Editing a minibinder against the small subunit of 3-isopropylmalate dehydratase

The target was the small subunit of 3-isopropylmalate dehydratase from Cereibacter sphaeroides.

Target sequence: MQEFTKVTGVAAPMPLVNIDTDMIIPKQFLKTIQRSGLGKNLFDEMRYNPDGSEIPEFVLNQPAYRDAQIIVAGDNFGCGSSREHAPWALLDFGIRCVISTSFADIFYNNCFKNGILPIVMPPEVVEVLMEDARRGANARMTVDLEAQTVTTSDGQSFPFQVDSFRRHCLMNGLDDIGLTLEKAASIDGFERDLATLRPWV

Starting binder sequence: GIARLERALSRLEAFVAEYGPEEEASQFFIEMMVAAFGRLLRLAREARSPEDRRRLREINRRIEKLLETLISEFTDPEARRQLRRILALARRLQ

The two are predicted to dock like this:
């Protein structure tokens, strides 16, 4: 996992509420355990017509936002069924950061495990950042995880908060513990399986 | 394998010792402990040498100590309940 300290990039405006994991990565793409190439499938049903041609009105198909690294979105980003494939698709496309007023809890945690910074901002700040994002290629923002600020290209700076542990993990690329994320692990599973494991002999 | 888990635990231990665990991150800590314990169990099933078994027993003790610290620091009843379930499993492996 690549460390996250500071990202400067184009921010794409997505003024939609309840962007769910089926919108982010449709269910037919969930069969893969490989994360490479999933960026082509990011927002597939919003990006492509049935014949595979691009829908030109979708923001990530526009020339200014094809290389966007930041999404500014409405409430409740990442709701619906929890899938590691959603942050995988975002990262493979090139997204490093999502700014919203709120996130679904499981998606929020999955972002940190996968090197994506989810930023919670007050609604009035999201409105300012959304309007700045509409400036196209000039909508370059700097997200600084160490300072915990988002700075617009004209120098306005907005603070955000992330707890120390998740911030530390993202800044330092502490994914070694997370290697078991490829297989489901649960407390219930451990309790069922314990009878098959001998204690140390 | 074992060395990777040892290194990950050392980083987690160092963070908790220096900064303490924050309650708002309690679910994230629980997920990290689940991942660490799951890897411990997988490695324990594969262990073949007395040295590997010794290292895995020491990892288990370190996981127990981390769990006890987290339980003492967190107030949320559900977080404490989940951590205690993992702790009970780790104690049975001793």
């Amino acid at each position: 996992m690549q460390e996250f300290t500071k990202v400067t990039g184009v921010a794409a405006p997505m003024p939609l509420v309840n962007i769910d994991t089926d919108m982010i990565i449709p269910k037919q793409f969930l069969k893969t355990i490989q994360r490479s190439g999933l960026g082509k499938n990011l927002f597939d049903e919003m990006r492509y017509n049935p014949d595979g041609s691009e829908i030109p009105e979708f923001v990530l198909n526009q020339p200014a936002y094809r290389d966007a690294q930041i999404i500014v979105a409405g409430d409740n980003f990442g709701c619906g069924s929890s899938r590691e494939h959603a942050p995988w698709a975002l990262l493979d496309f090139g997204i490093r950061c999502v700014i919203s007023t709120s996130f679904a809890d499981i998606f929020y945690n999955n972002c940190f495990k996968n090197g994506i910074l989810p930023i919670v901002m007050p609604p009035e700040v999201v409105e300012v950042l959304m309007e700045d994002a509409r400036r196209g290629a000039n909508a370059r923002m700097t997200v600084d995880l160490e300072a915990q600020t988002v700075t617009t290209s004209d120098g306005q700076s907005f603070p955000f908060q992330v707890d120390s542990f998740r911030r530390h993990c993202l800044m330092n690329g502490l994914d070694d513990i997370g290697l078991t994320l490829e297989k489901a692990a649960s407390i219930d599973g451990f309790e069922r399986d314990l009878a098959t494991l001998r204690p140390w002999v | 394998g074992i060395a990777r888990l040892e290194r990950a635990l050392s980083r987690l231990e160092a963070f908790v010792a220096e900064y303490g665990p924050e309650e708002e991150a309690s679910q994230f800590f629980i997920e990290m402990m689940v991942a660490a314990f799951g890897r411990l169990l997988r490695l324990a099933r594969e262990a073949r040498s007395p040295e590997d078994r010794r290292r895995l027993r020491e990892i288990n003790r370190r996981i127990e100590k981390l769990l006890e610290t987290l339980i003492s620091e967190f107030t949320d009843p559900e977080a404490r309940r989940q951590l205690r379930r993992i702790l009970a499993l780790a104690r049975r492996l001793q």

Every structure and binding outcome described here was computed, and none was measured.

The first step made the edits Q27E and M32K in the binder's second helix, and predicted affinity fell sharply. Met32 had rested against the target's Phe165 and Ile177, while Gln27 only grazed the target's Asn109. Adding two charges may have been costly in these surroundings, but the model gave no reliable placement of the variant. The starting design remained the current lead.

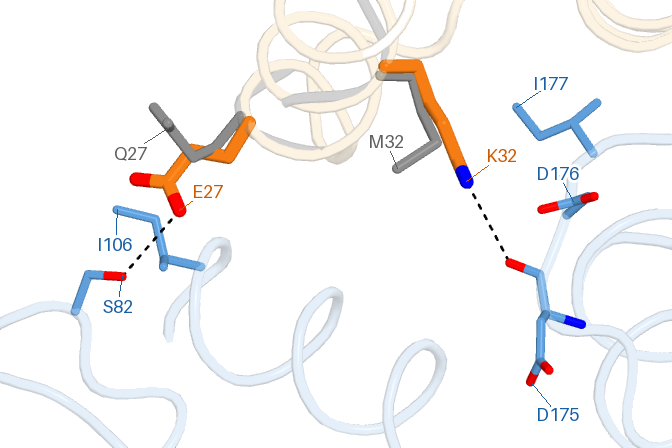
M32K and Q27E with target Asp175, Asp176 and Ile177, the old binder overlaid on the new pose, showing old side chains in gray, new ones in orange and target residues in blue. These views use one predicted model apiece and draw its polar contacts as dashes; some don't hold up in repeat predictions, and the text doesn't count them.

The second step combined R11L, E22D and L41I, left predicted binding about the same, and was not kept. Leu11 exchanged a salt bridge to the target's Asp176 for packing against its Asn172 and Leu174. Asp22 kept a hydrogen bond to target Ser164, and Ile41 touched target Leu197 as well as Phe190. Gains and losses may have cancelled.

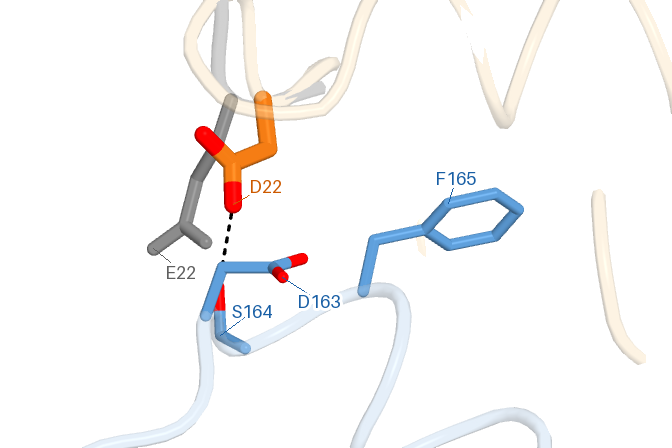
E22D beside target Asp163, Ser164 and Phe165.

With F15L and F37I, the third step came out behind in the prediction. In the binder's first helix, Phe15 had contacted the target's Ser164, Phe165 and His168; in the second, Phe37 had met the target's Phe190. Both edits removed an aromatic ring, but no dependable structure resulted, and the loss could not be assigned to either.

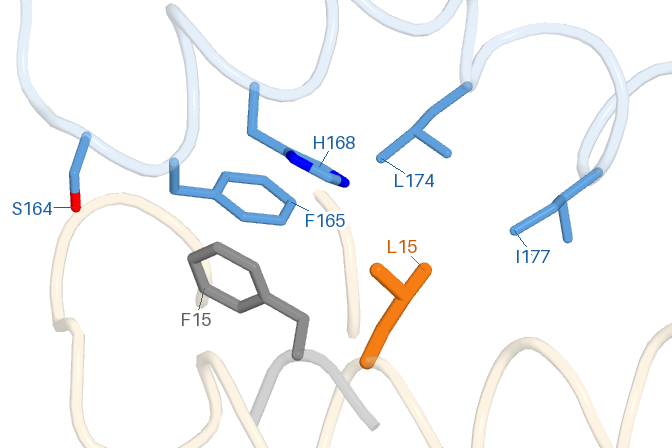
F15L with target Ser164, Phe165, His168 and Ile177.

The fourth step, A8L, F15N and Q94Y, was predicted to weaken binding greatly. Ala8 had lain against target Ile177, and Gln94 had only brushed target Trp200. A small polar asparagine would plausibly replace little of Phe15's packing on target Phe165 and His168, although the new contacts were uncertain and the other edits could have contributed.

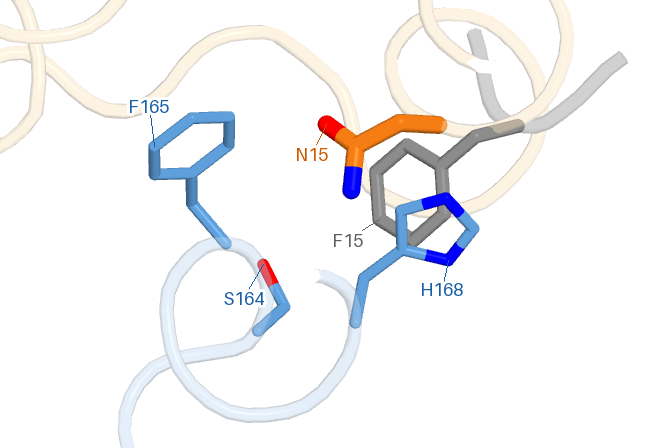
F15N beside target Ser164, Phe165 and His168.

In the fifth step, Y19F, E22N, M32K and P50E made the design far less likely to bind, by the model. The binder's loop residue Glu22 had hydrogen-bonded to target Ser164, and Met32 had covered target Phe165 and Ile177, whereas Tyr19 and Pro50 had no regular partners. No convincing complex emerged. M32K was shared with the first step, but neither step tested it alone.

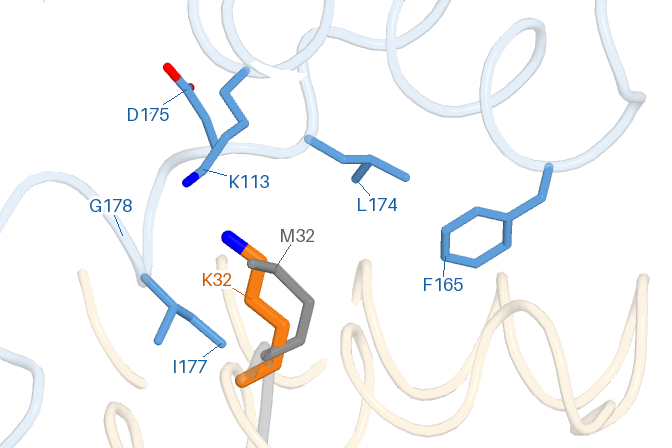
M32K with target Lys113, Phe165 and Ile177.

The sixth step introduced F28E, R85E and L93Y, and predicted affinity fell steeply. Phe28 had nestled among target residues including Phe112, Phe165 and Cys169. In the binder's fourth helix, Arg85 had formed salt bridges with target Asp188 and Glu191, and Leu93 had touched target Leu194 and Trp200. The new arrangement was unresolved, but putting one carboxylate in a largely nonpolar site and another beside two acids was probably unfavorable.

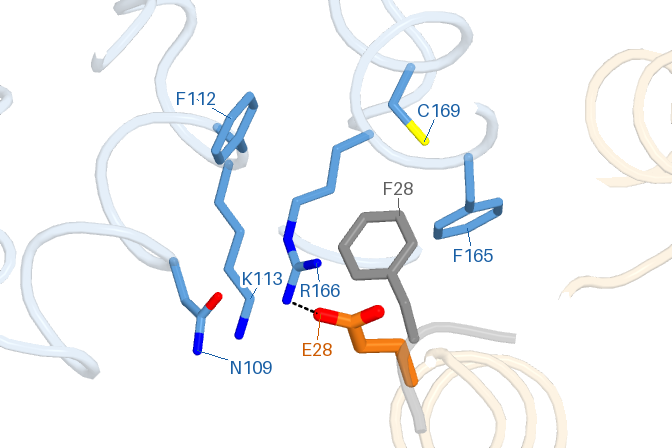
F28E among target Phe112, Lys113, Phe165 and Cys169.

L41M and R45F, the seventh step, came out far behind in the prediction. These neighbors on the binder's second helix had contacted target Phe190 and Leu197, respectively. The model could not settle on a placement for the variant. Both replacements were hydrophobic, which suggested that nonpolar character alone was not enough for this surface.

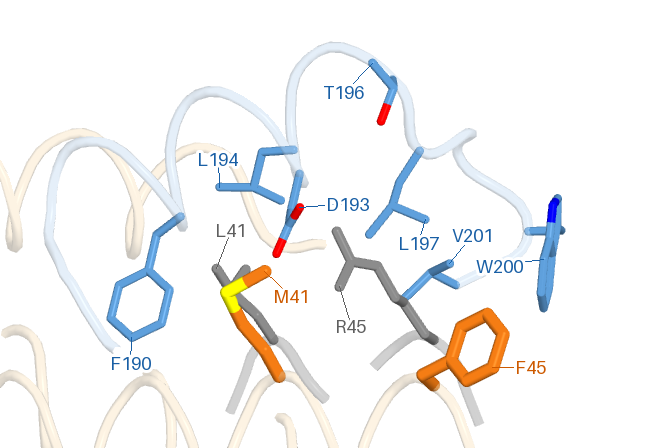
L41M and R45F with target Phe190, Asp193 and Leu197.

The eighth step joined A25H, V34L, L41I and R85W and was predicted to weaken binding severely. Ala25 had sat against target Asp163, and Val34 against target Ala185, Ile187 and Phe190. The new side chains might have fitted poorly, and tryptophan could not reproduce the salt bridges of binder Arg85. No trustworthy structure distinguished these explanations.

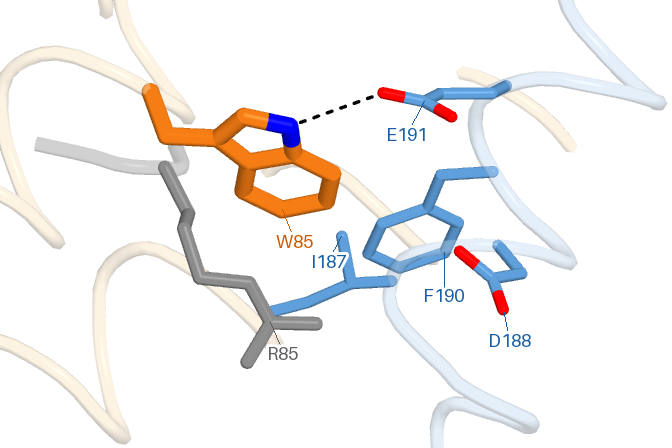
R85W near target Ile187, Asp188 and Glu191.

After R4E, A8W and L40F in the ninth step, predicted affinity was essentially unchanged, and the edits were dropped. Trp8 kept alanine's contact with target Ile177 and also reached target Leu179. Glu4 stayed peripheral, and Phe40 made no lasting contact. Binder position 8 apparently had room for a large ring, though the added packing brought no net benefit in this combination.

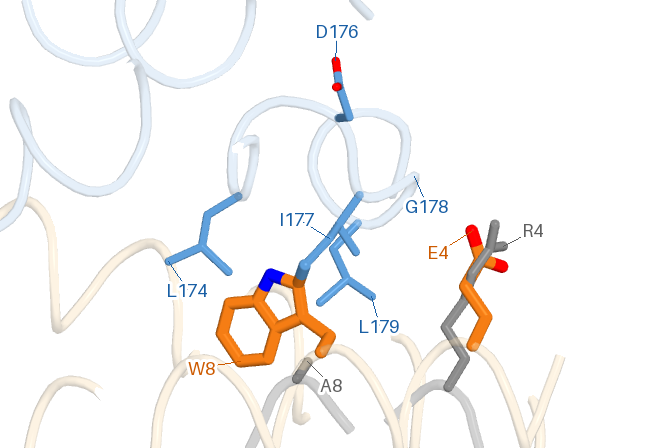
A8W and R4E near target Ile177, Gly178 and Leu179.

The tenth step, R4S, F28M, I86V and L89A, came out about level in the prediction and was also set aside. Met28 held on to target Phe165, Arg166 and Cys169 but lost target Asn109, Phe112 and Lys113. Val86 still met target Ile187, Ala89 only skimmed target Phe190 and Leu194, and Ser4 had no partner. The full bulk of binder Phe28 and Leu89 thus seemed dispensable here.

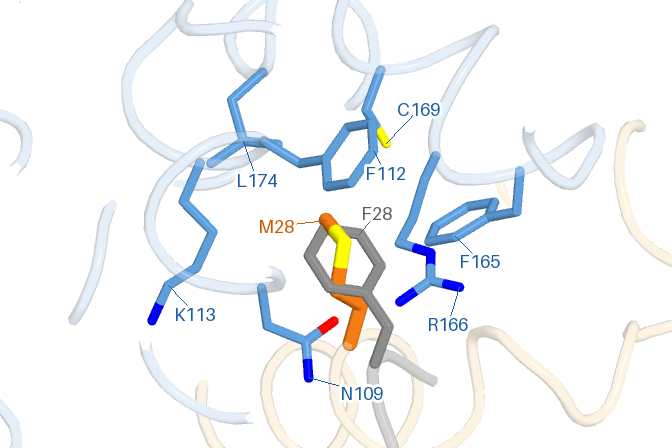
F28M with target Phe112, Phe165, Arg166 and Cys169.

The eleventh step comprised L41I, R45T and R53I, and predicted affinity fell. The new contacts could not be established. L41I had been tolerated in the second step, and Arg53 had scarcely reached target Trp200. Suspicion therefore fell on the loss of Arg45, whose long side chain had lain against target Leu197, though that edit was not isolated.

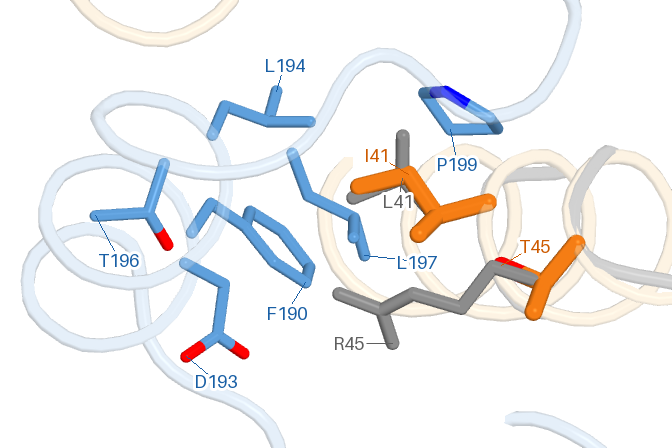
L41I and R45T with target Phe190, Asp193 and Leu197.

With M32L, L40F, L41W and R85F, the twelfth step gave a design much less likely to bind, by the model. Leucine preserved the nonpolar character of binder position 32, but Trp41 added bulk where leucine had met target Phe190, and Phe85 offered no charge to target Asp188 and Glu191. Either change could have hurt; the modelled complex was too uncertain to tell.

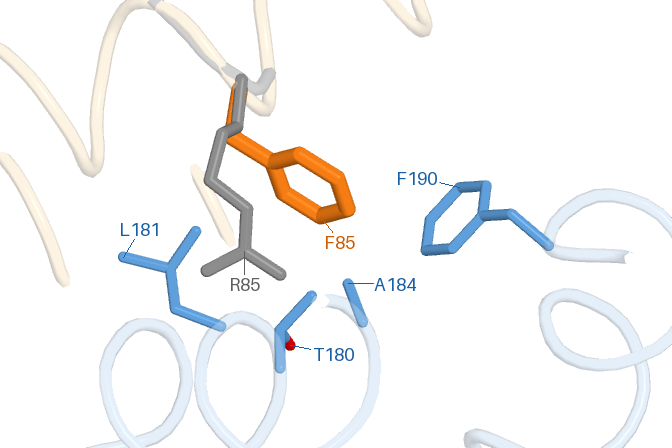
R85F with target Thr180, Leu181 and Phe190, the old binder overlaid on the new pose.

The thirteenth step combined F15L, Y19F, M32K and V34M, and predicted affinity rose, making this design the current lead. Leu15 moved to target Ile177, while Phe19 took over the contacts with target Phe165 and His168. Lys32 lay along target Ile177 and Leu179 and hydrogen-bonded to the latter's backbone, a role suited to lysine's hydrocarbon stem and polar tip. Met34 kept target Phe190 and reached target Leu181 and Ser186.

Three of these edits had appeared in losing designs. Their value apparently depended on their companions, perhaps because one ring filled the place another had vacated, and no single edit could be credited.

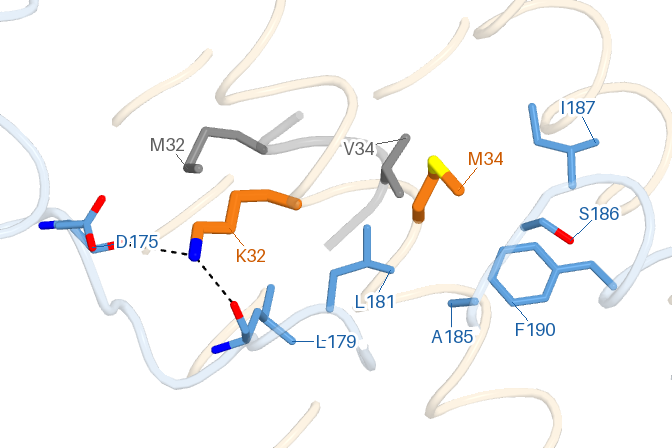
V34M and M32K with target Leu179, Leu181, Ser186 and Phe190.

F19V, R57S, Q82I and R85L, the fourteenth step, came out far behind the current lead in the prediction. Arg57 and Gln82 had been marginal contacts. The likelier causes were removal of the Phe19 ring from target Phe165 and His168 and loss of the Arg85 salt bridges, although no reliable structure confirmed either.

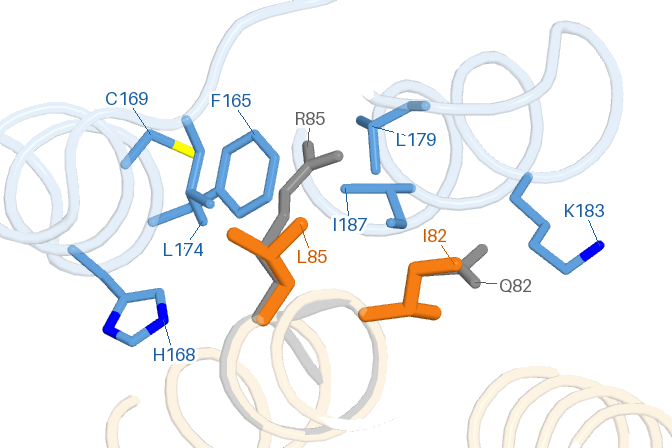
R85L and Q82I with target Phe165, Leu179 and Ile187, the old binder overlaid on the new pose.

The fifteenth step made the edits R11L, E31V, R45L and R85D and was predicted to weaken binding greatly. Arg11 and Arg45 had leaned on target Ile177 and Leu197, and Glu31 had paired with target Lys113. The variant's position was poorly defined. Aspartate at binder position 85 would be expected to repel the acids that arginine had engaged, possibly compounding the other losses.

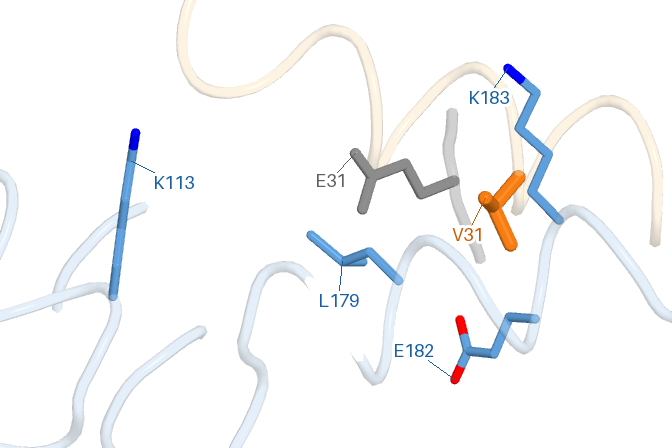
E31V with target Lys113, Leu179, Glu182 and Lys183.

The sixteenth step, E22N and Q27E, was predicted to strengthen binding, and both edits entered the current lead. Glu22 had by then only grazed target Ser164, whereas neutral Asn22 hydrogen-bonded to both target Asp163 and Ser164. Binder Glu24 also gained a salt bridge with target Arg166 and lost a close approach to the like-charged target Asp163. Glu27 made only glancing contact with target Lys113. Relief of acidic crowding was a plausible explanation, though the edits were not separated.

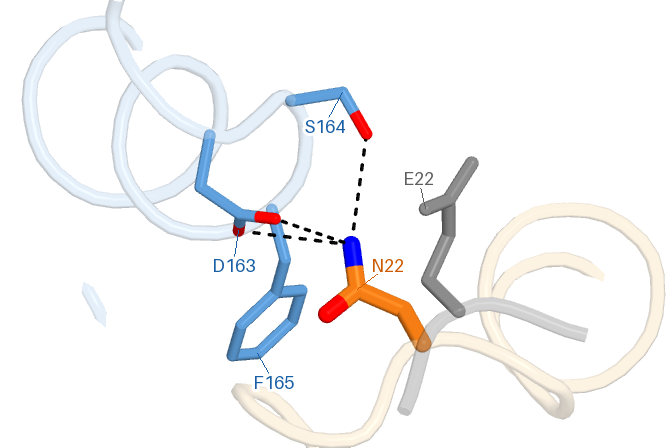
E22N beside target Asp163, Ser164 and Phe165.

S26N and L66Q, the seventeenth step, left predicted affinity about where it was and were not retained. Neither position consistently touched the target before or after. Elsewhere, binder Leu93 and Gln94 gained contacts with target Pro199 and Trp200, while binder Arg45 lost a hydrogen bond to the backbone of target Asp193.

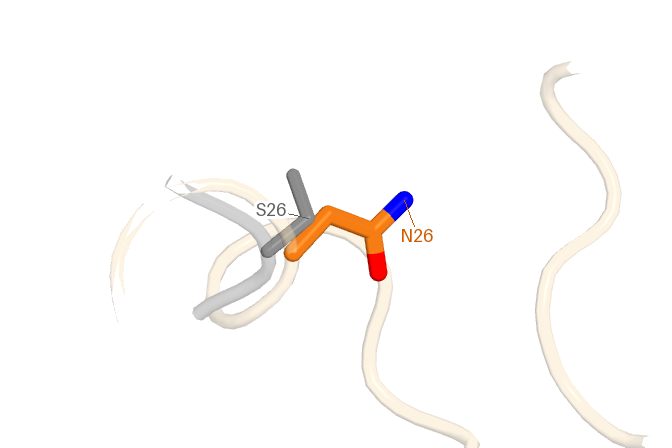
S26N, with no target residue close enough to be drawn.

In the eighteenth step, R4A, S26N and P50E came out slightly ahead in the prediction and were carried forward. None of these positions had a regular partner on the target in either design, so the contacts did not explain the small gain.

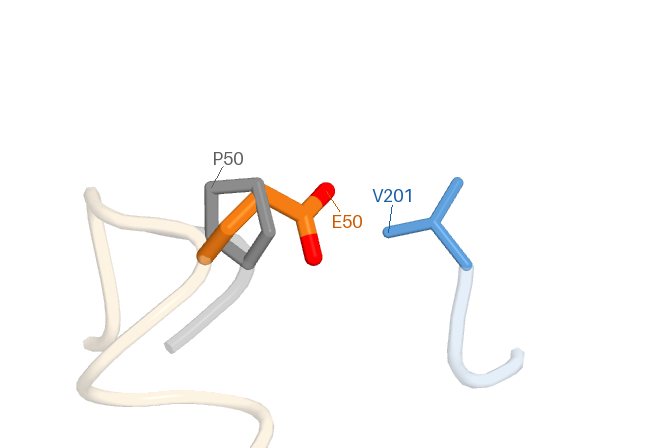
P50E with target Val201.

That design was the best overall, carrying R4A, F15L, Y19F, E22N, S26N, Q27E, M32K, V34M and P50E. It came out far ahead of the start in the prediction, with moderate confidence in its modelled interface.

Final binder sequence: GIAALERALSRLEALVAEFGPNEEANEFFIEKMMAAFGRLLRLAREARSEEDRRRLREINRRIEKLLETLISEFTDPEARRQLRRILALARRLQ

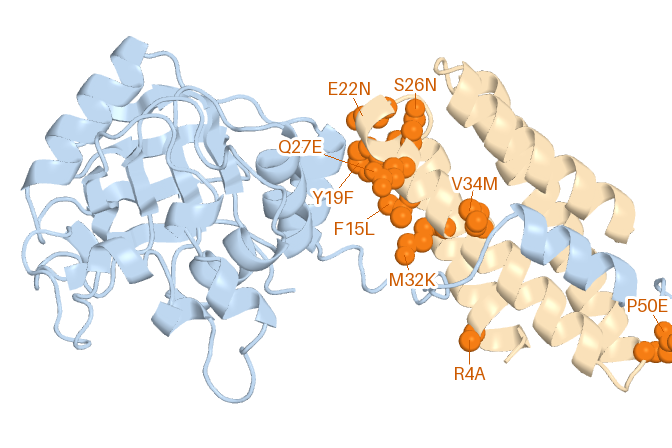
The whole final complex, with the target pale blue, the binder pale orange and side chains that differ from the start as orange spheres.

The predictions favored an extended hydrophobic contact supported by well-placed polar groups. Around target Phe165, they favored phenylalanine at binder position 19 together with leucine at 15, and a nonpolar residue at 28, where methionine was also tolerated. Along target Ile177, Leu179 and Leu181, they favored the long side chains of binder Lys32 and Met34, introduced together with the edits at 15 and 19. Beside target Asp163, they favored a neutral hydrogen-bonding residue at binder position 22, introduced together with Q27E. Binder Phe37, Leu41, Ile86, Leu89 and Leu93 covered the target's nonpolar surface from Ile187 to Trp200.

The predictions also favored keeping binder Arg85, opposite target Asp188 and Glu191, and binder Arg45, beside target Asp193 and Leu197. Every design that replaced either fell behind, although always with other edits present. With the same caution, the changes to avoid included an acid at binder position 28 or 85, asparagine at 15, and loss of the ring at 19. Yet all four edits of the unsuccessful fifth step appeared in the final design, so what the model favored at one position appeared to depend on the side chains around it.